Designing a minibinder for the flagellar protein FliJ

A lone phenylalanine sits near the start of this FliJ protein from Pseudomonadota. Around it, two helical stretches form a site of small hydrophobic side chains bordered by arginines.

The target sequence: MRTPFDTAQRVQQRAVETVRVAISVEVERHSLIERESESLTQSVARERAVGHAVGWLTTDAWLARMRAERERLQHEARSVETRLATLRAQAAEAYGSMRVIDGAVDRHRDEMARAQEASEQGRLDDIAAARLARSRVAGR

The starting binder, 86 residues long: SLLELLLGMSLDPADVAIFKPLLKAVETDLDEAEEALDALEAIFNQVVRANPDISPRTIRDVREAIRELREDVRERMRRRRRRRDR

Folding the sequences together gives this model.
């Protein structure tokens, strides 16, 4: 049977999944930024090695462009890191709420189980009382 | 503000943890909003039964706030339908 506690649990499960997906998207974006930064570092090192080997100097304009690109990637990485910190705090809150709701669902199930046990005992007691009442009427 | 009324009832943290995501769903998920509101109302009724010290005025105020929120949800659904039909 579906209860209002089950609705709350389902709603919170979707909230947790939404935050988890958002974190996954940002982690992948951060990984892509790291790969671009590594590729940039290798390109600069390669160009310097080639220029040294053939006696040519890497131009100041090219180095300035690489420096600007590195700064852009660092800025994007910091932005992703800030969003991840916010999302991780939201995830911690969502998982905490989920555990509280799971506890409430468990308590509700225990209350229902005890109510069913008490109702069955009351039914058995009613049967015994009815038999006793019949015995007193018939035996007298 | 339904949330402010609920928080003013001095509820235990478990009740607060249940009401907040339901209210969030009412605000942010129009397809689930009626079911979330129905669940919120049902749980509120259980809290009232379990806590006889809650004043009748507070109960009336919460129920009035629930009715207002339900009408708001229905109006938002009607507006969504009208935009789609154009």
């Amino acid at each position: 049977m579906r209860t209002p506690f089950d609705t709350a649990q389902r709603v919170q499960q979707r909230a947790v999944e939404t935050v988890r997906v958002a974190i996954s998207v940002e982690v992948e974006r951060h990984s892509l930024i790291e790969r671009e930064s590594e590729s940039l570092t290798q390109s600069v090192a390669r160009e310097r090695a080639v220029g040294h080997a053939v006696g040519w100097l890497t131009t100041d304009a090219w180095l300035a462009r690489m420096r600007a690109e590195r700064e852009r990637l660092q800025h994007e990485a910091r932005s992703v890191e800030t969003r991840l910190a916010t999302l991780r705090a939201q995830a911690a809150e969502a998982y905490g709420s989920m555990r509280v709701i799971d506890g409430a669902v468990d308590r509700h199930r225990d209350e229902m189980a005890r109510a069913q046990e008490a109702s069955e005992q009351g039914r058995l007691d009613d049967i015994a009382a009815a038999r006793l009442a019949r015995s007193r009427v018939a035996g007298r | 503000s339904l949330l402010e009324l609920l928080l003013g009832m001095s509820l235990d943290p478990a009740d607060v943890a249940i009401f907040k995501p339901l209210l969030k769903a009412v605000e942010t998920d129009l397809d689930e909003a009626e079911e979330a509101l129905d669940a919120l109302e049902a749980i509120f009724n259980q809290v009232v039964r379990a806590n006889p010290d809650i004043s009748p005025r507070t109960i009336r105020d919460v129920r009035e706030a629930i009715r207002e929120l339900r009408e708001d949800v229905r109006e938002r659904m009607r507006r969504r339908r009208r935009r789609r039909d154009r």

Every structure and outcome here is a computed prediction, not a laboratory measurement. Each mutant is compared with the parent sequence, the best design up to that point. Mutations are always in the binder, whose second and third helices face the target.

Glu32, in the third helix, forms salt bridges with target Arg10 and Arg14, while Ser55, in a loop, has no lasting contact. If the Glu32Met and Ser55Asp mutant were built, would it outbind the parent sequence?

Result: Most likely yes, by the prediction, and both mutations are kept. Met32 lies against target Arg10, Val11 and Arg14, while Asp55 stays clear. A flexible hydrophobic chain plausibly suits the valine and the arginines' carbon stems, though neither mutation is tested alone.

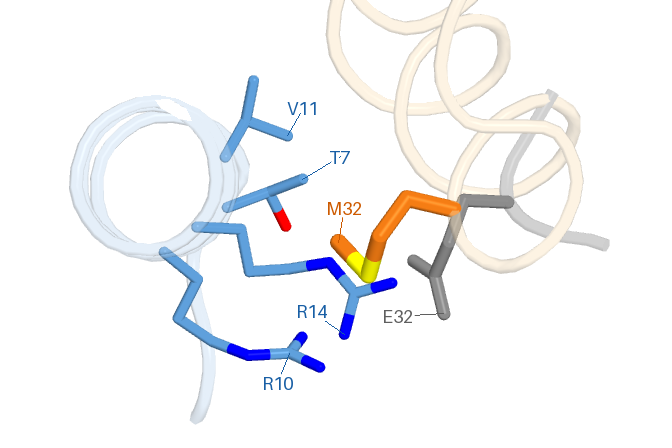
Glu32Met beside target Thr7, Arg10, Val11 and Arg14, with the old side chain gray, the new one orange and the target blue. Throughout, dashed lines are the polar contacts of just the one model drawn; the text goes by what most predictions agree on, which may be fewer bonds.

Further along that helix, Ala36 grazes target Thr7 and Val11, and Ile43 rests on target Pro4 and Phe5. Should Ala36Leu with Ile43Arg be considered a downgrade?

Result: Yes, a large predicted downgrade. Leu36 reaches target Thr7 and Ala8, but binder Leu22 loses both, and Arg43 keeps only Phe5. The leucine may crowd its neighbor, or the charge may suit a hydrophobic patch poorly.

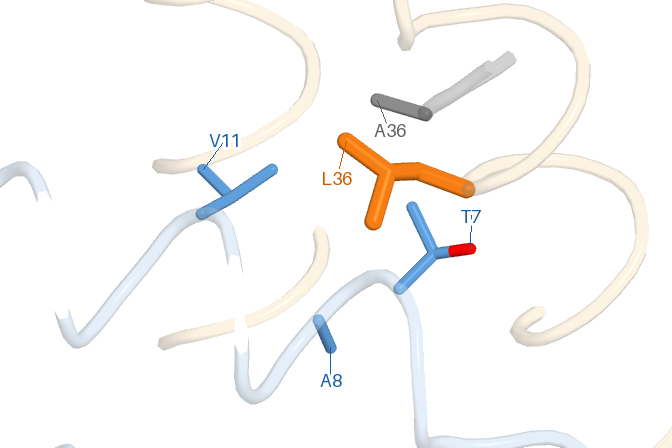
Ala36Leu with target Thr7, Ala8 and Val11.

Ala25, in the second helix, sits against target Val11. Is Ala25Gly an improvement or a regression?

Result: Neither; predicted binding is on par, so the parent sequence stays. Glycine only brushes Val11, suggesting that the methyl group contributes little.

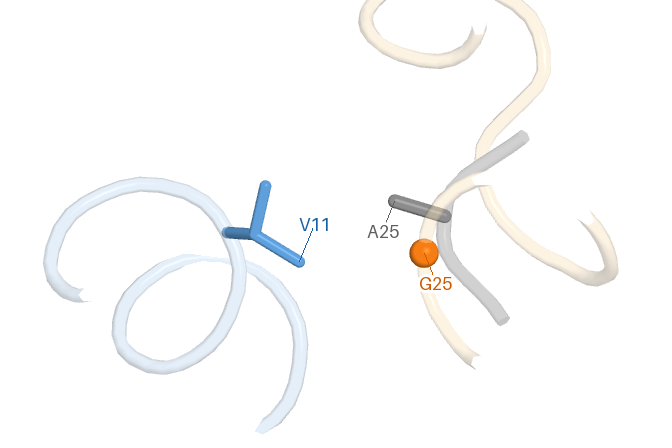
Ala25Gly with target Val11.

In the third helix, Glu35 pairs with target Arg2 and Arg10 and hydrogen-bonds to Thr7, while Ala39 nestles against target Pro4 and Thr7. Would Glu35Ile with Ala39Leu beat the parent sequence?

Result: Probably not; it is predicted to fall far short, with no reliable binding arrangement. Leucine may be too big for position 39, but the isoleucine could share the blame.

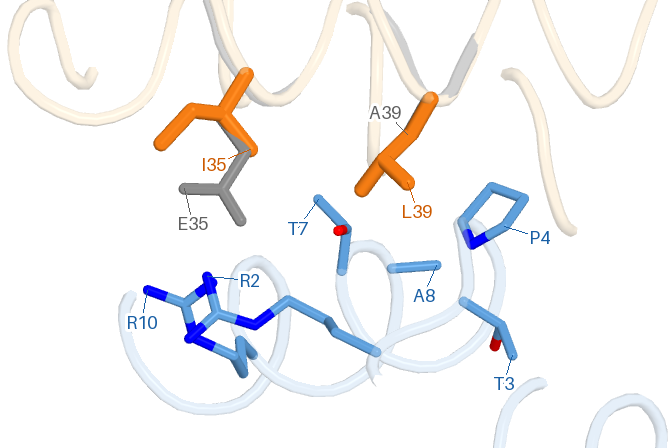
Glu35Ile and Ala39Leu, laid onto the parent's pose, near target Arg2, Pro4, Thr7 and Arg10.

Ile18, in the second helix, touches target Phe5 and Ala104, and Met32 covers target Arg10, Val11 and Arg14. Are Ile18Leu and Met32Leu together a step down?

Result: Yes, a predicted downgrade. Leu18 keeps its partners and adds target Ile101, but Leu32 holds only Arg14. That points toward position 32, where branched leucine may lack methionine's reach, without isolating it.

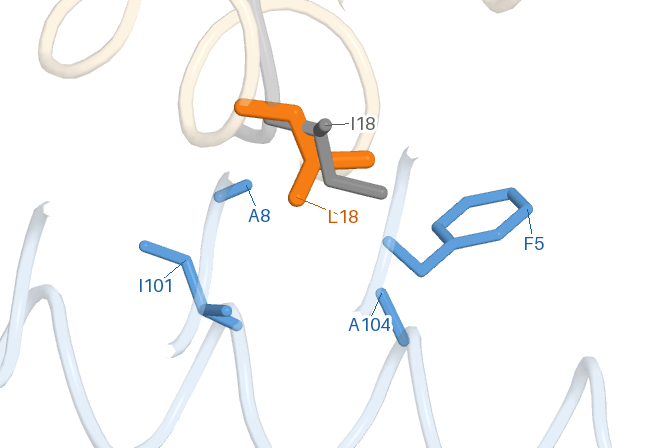
Ile18Leu with target Phe5, Ala8, Ile101 and Ala104.

Glu35 engages target Arg2, Thr7 and Arg10. Is Glu35Arg alone an improvement or a regression?

Result: A large predicted regression, with no dependable placement on the target. A long, positively charged side chain is probably repelled by the two target arginines.

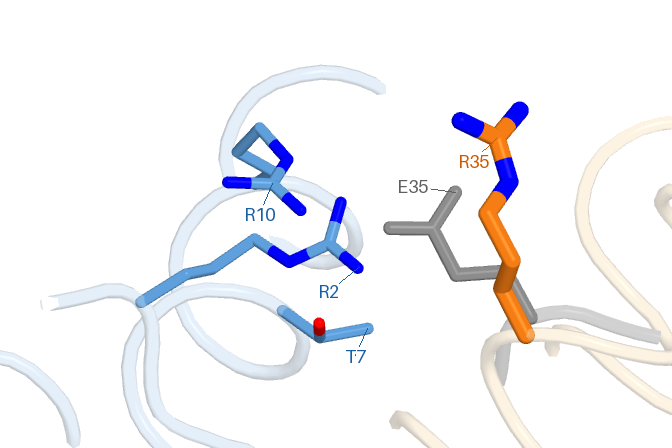
Glu35Arg with target Arg2, Thr7 and Arg10.

Pro21, within the second helix, leans on target Ile101. Would a Pro21Ala mutant bind better than the parent sequence?

Result: Most likely yes, and this predicted gain is carried forward. Ala21 only skims target Val11, Gln12 and Ile101, while binder Ile18 now meets Ile101. Proline lacks the backbone hydrogen that helices rely on, so alanine may help the helix settle.

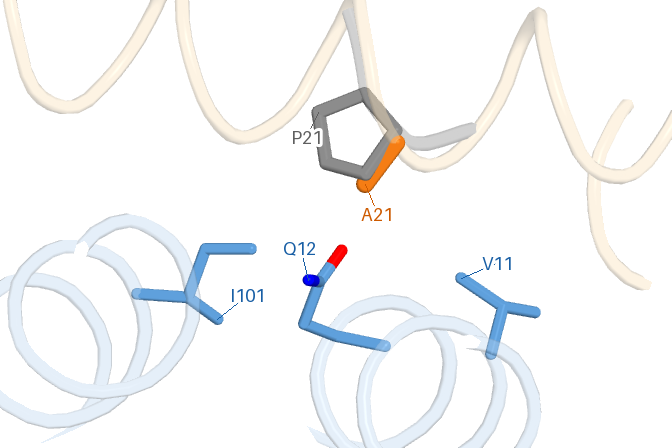
Pro21Ala with target Val11, Gln12 and Ile101.

Asp29, in the loop before the third helix, forms a salt bridge with target Arg14, which Asp31 just reaches. Should Asp29Pro with Asp31Glu count as a downgrade?

Result: Yes, binding is expected to weaken. Pro29 makes no lasting contact, Glu31 remains marginal, and binder Glu35 loses its hydrogen bond to target Thr7. The missing salt bridge is a plausible cause, as is a stiffened loop.

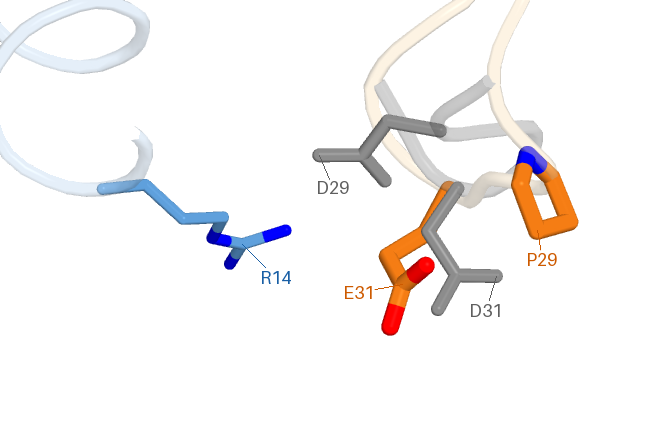
Asp29Pro and Asp31Glu near target Arg14, with the old binder laid onto the new pose.

Phe19, in the second helix, has no consistent contact with the target. Does Phe19Leu improve matters or set them back?

Result: Neither; it is predicted to perform on par and is not kept. Leu19 also stays off the interface, which likely explains the indifference.

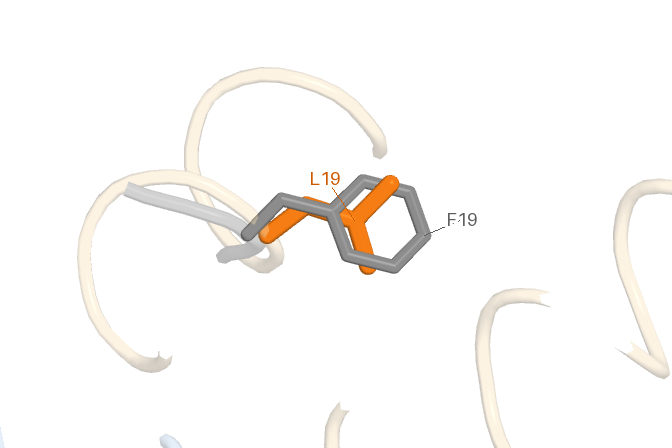
Phe19Leu, with no target residue close enough to draw.

On the same helix, Ala17 touches target Val100, and Ile18 now meets target Phe5, Ala8 and Ile101. Would Ala17Met with Ile18Tyr outdo the parent sequence?

Result: Probably not; they come out even in the prediction, so the parent stays. Met17 adds target Ser97, and Tyr18 trades Ile101 for Val105. There seems to be room for larger side chains here, with no net reward.

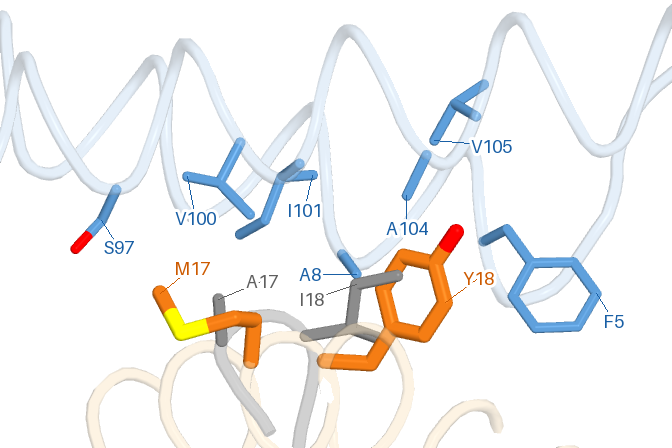
Ala17Met and Ile18Tyr with target Phe5, Ala8, Ser97, Val100, Ile101 and Val105.

Glu35 bonds with target Thr7 and Arg10, and Ala39 lies against target Pro4 and Thr7. Is Glu35Asp with Ala39Phe a downgrade?

Result: Yes, a severe one in the prediction, which finds no convincing way to dock. Aspartate preserves the charge, so suspicion falls on the bulky ring at 39, though the shorter acid cannot be cleared.

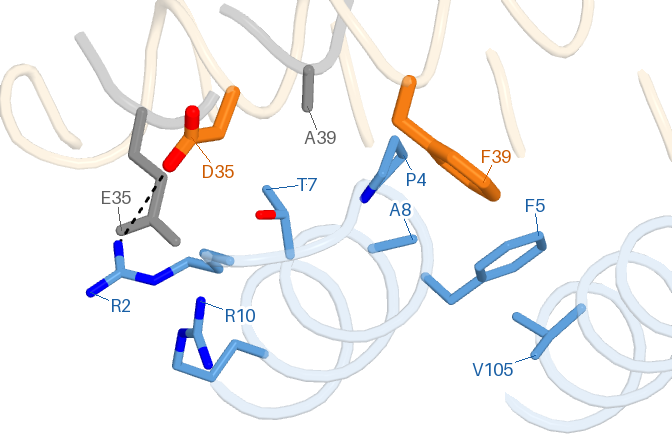
Glu35Asp and Ala39Phe near target Arg2, Pro4, Phe5, Thr7 and Arg10.

In the parent sequence, Glu35 still has its hydrogen bond to target Thr7 and salt bridge to Arg10. Is Glu35Ala a gain or a loss?

Result: Neither; predicted binding is about the same, and glutamate stays. Ala35 hardly reaches Thr7, so those polar bonds appear dispensable. Arginine's failure therefore likely reflects what it introduced, and bulk at 39 looks more suspect in both paired mutants.

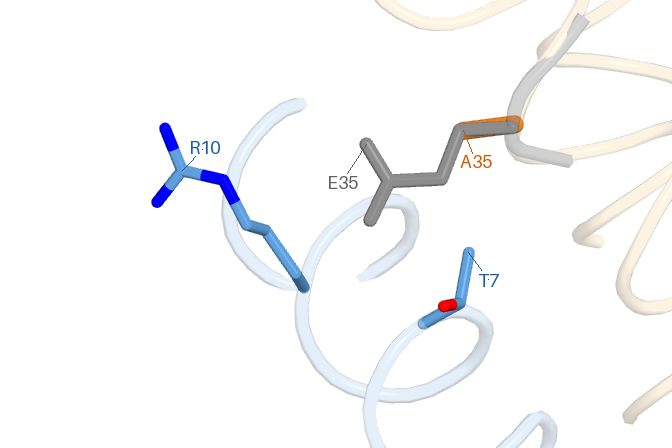
Glu35Ala with target Thr7 and Arg10.

Ile18 contacts target Phe5, Ala8 and Ile101, while Met32 spans target Arg10, Val11 and Arg14. Would Ile18Gln with Met32Tyr beat the parent sequence?

Result: Probably not; it is predicted to fall short. Gln18 loses Ile101, and Tyr32, like leucine before it, retains only Arg14. Either a polar group among hydrophobic neighbors or the lost cover over Val11 could be responsible.

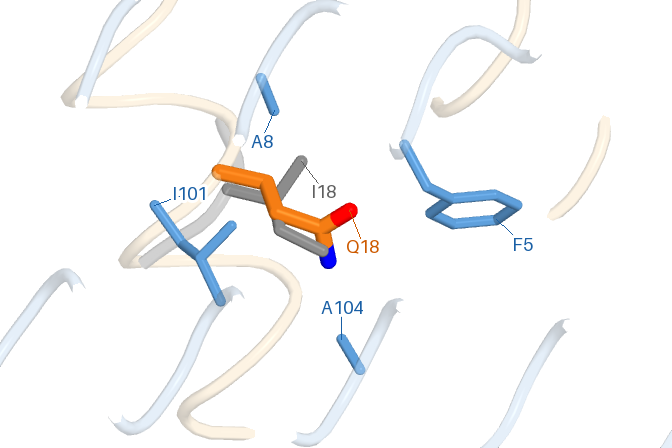
Ile18Gln with target Phe5, Ala8, Ile101 and Ala104.

Asp29 pairs with target Arg14, and Gln46, in the third helix, brushes target Pro4, Phe5 and His108. Should Asp29Ser with Gln46Ser be considered a downgrade?

Result: Yes, a predicted downgrade. Neither serine keeps a lasting contact. Both replacements of Asp29 accompany a decline, which suggests its salt bridge matters, although each comes with another mutation.

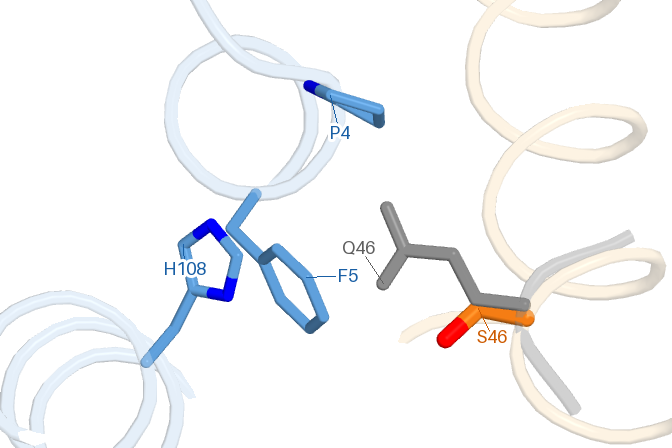
Gln46Ser with target Pro4, Phe5 and His108.

Met32 lies across target Arg10, Val11 and Arg14, and Ala36 sits lightly by target Thr7 and Val11. Is Met32Asp with Ala36Met an improvement or a regression?

Result: A predicted regression. Asp32 scarcely reaches Arg14 despite its complementary charge. Met36 presses on Thr7 and Val11, while binder Glu35 loses Thr7. Lost hydrophobic cover at 32 and crowding at 36 are both plausible causes.

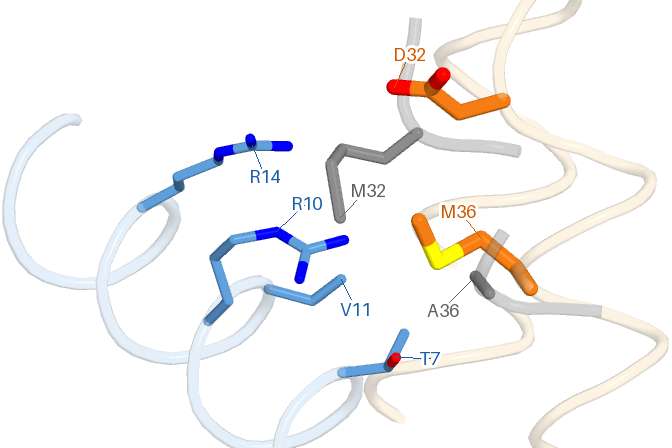
Met32Asp and Ala36Met with target Thr7, Arg10, Val11 and Arg14.

Ala14, in the second helix, grazes target Val100, Ala104 and Arg107, as Gln46 does target Pro4, Phe5 and His108. Would Ala14Gly with Gln46Ile bind better than the parent sequence?

Result: Most likely yes, according to the prediction, and both are kept. Ile46 settles onto Phe5, which binder Ile18 leaves, and binder Asp15 gains a hydrogen bond to His108. Isoleucine plausibly suits the aromatic ring, while Gly14, itself making little contact, may allow a closer approach. The two effects cannot be separated.

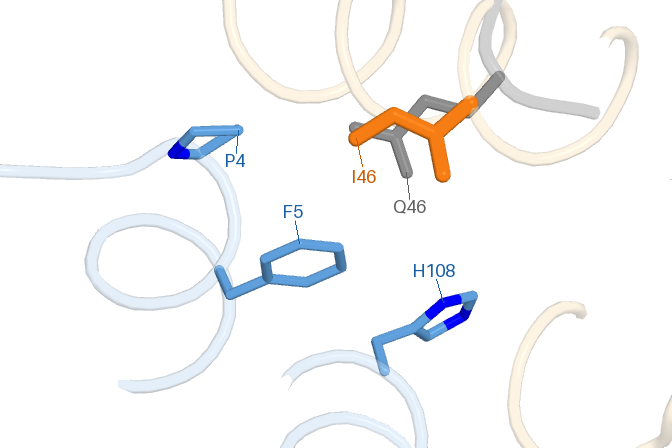
Gln46Ile with target Pro4, Phe5 and His108.

The best design overall carries Ala14Gly, Pro21Ala, Glu32Met, Gln46Ile and Ser55Asp. It is predicted to bind far better than the starting binder, with a confidently modelled interface.

Its sequence: SLLELLLGMSLDPGDVAIFKALLKAVETDLDMAEEALDALEAIFNIVVRANPDIDPRTIRDVREAIRELREDVRERMRRRRRRRDR

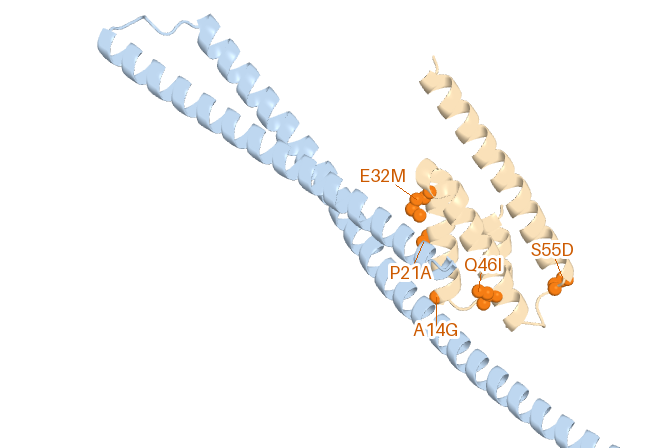
The final complex, with the target pale blue, the binder pale orange and the side chains that differ from the start as orange spheres.

For this target, the predictions favor a hydrophobic center with acidic edges. Binder Ile43 and Ile46 cover target Phe5, with Ala39 and Ala42 close against Pro4. On the second helix, Ala17 and Ile18 meet target Val100, Ile101 and Ala104, Leu22 meets Thr7 and Ala8, and alanine is preferred to proline at 21. Flexible methionine looks best at 32, over target Val11 and Arg14. At the edges, binder Asp29 pairs with target Arg14, while Asp12 and Asp15 pair with Arg107. Position 35 accepts glutamate or alanine.

The clearest thing to avoid is arginine at 35, facing the target's own arginines. On the weaker evidence of paired mutations, the predictions also disfavor bulk at 36 and 39, arginine at 43, and giving up Asp29 or Met32.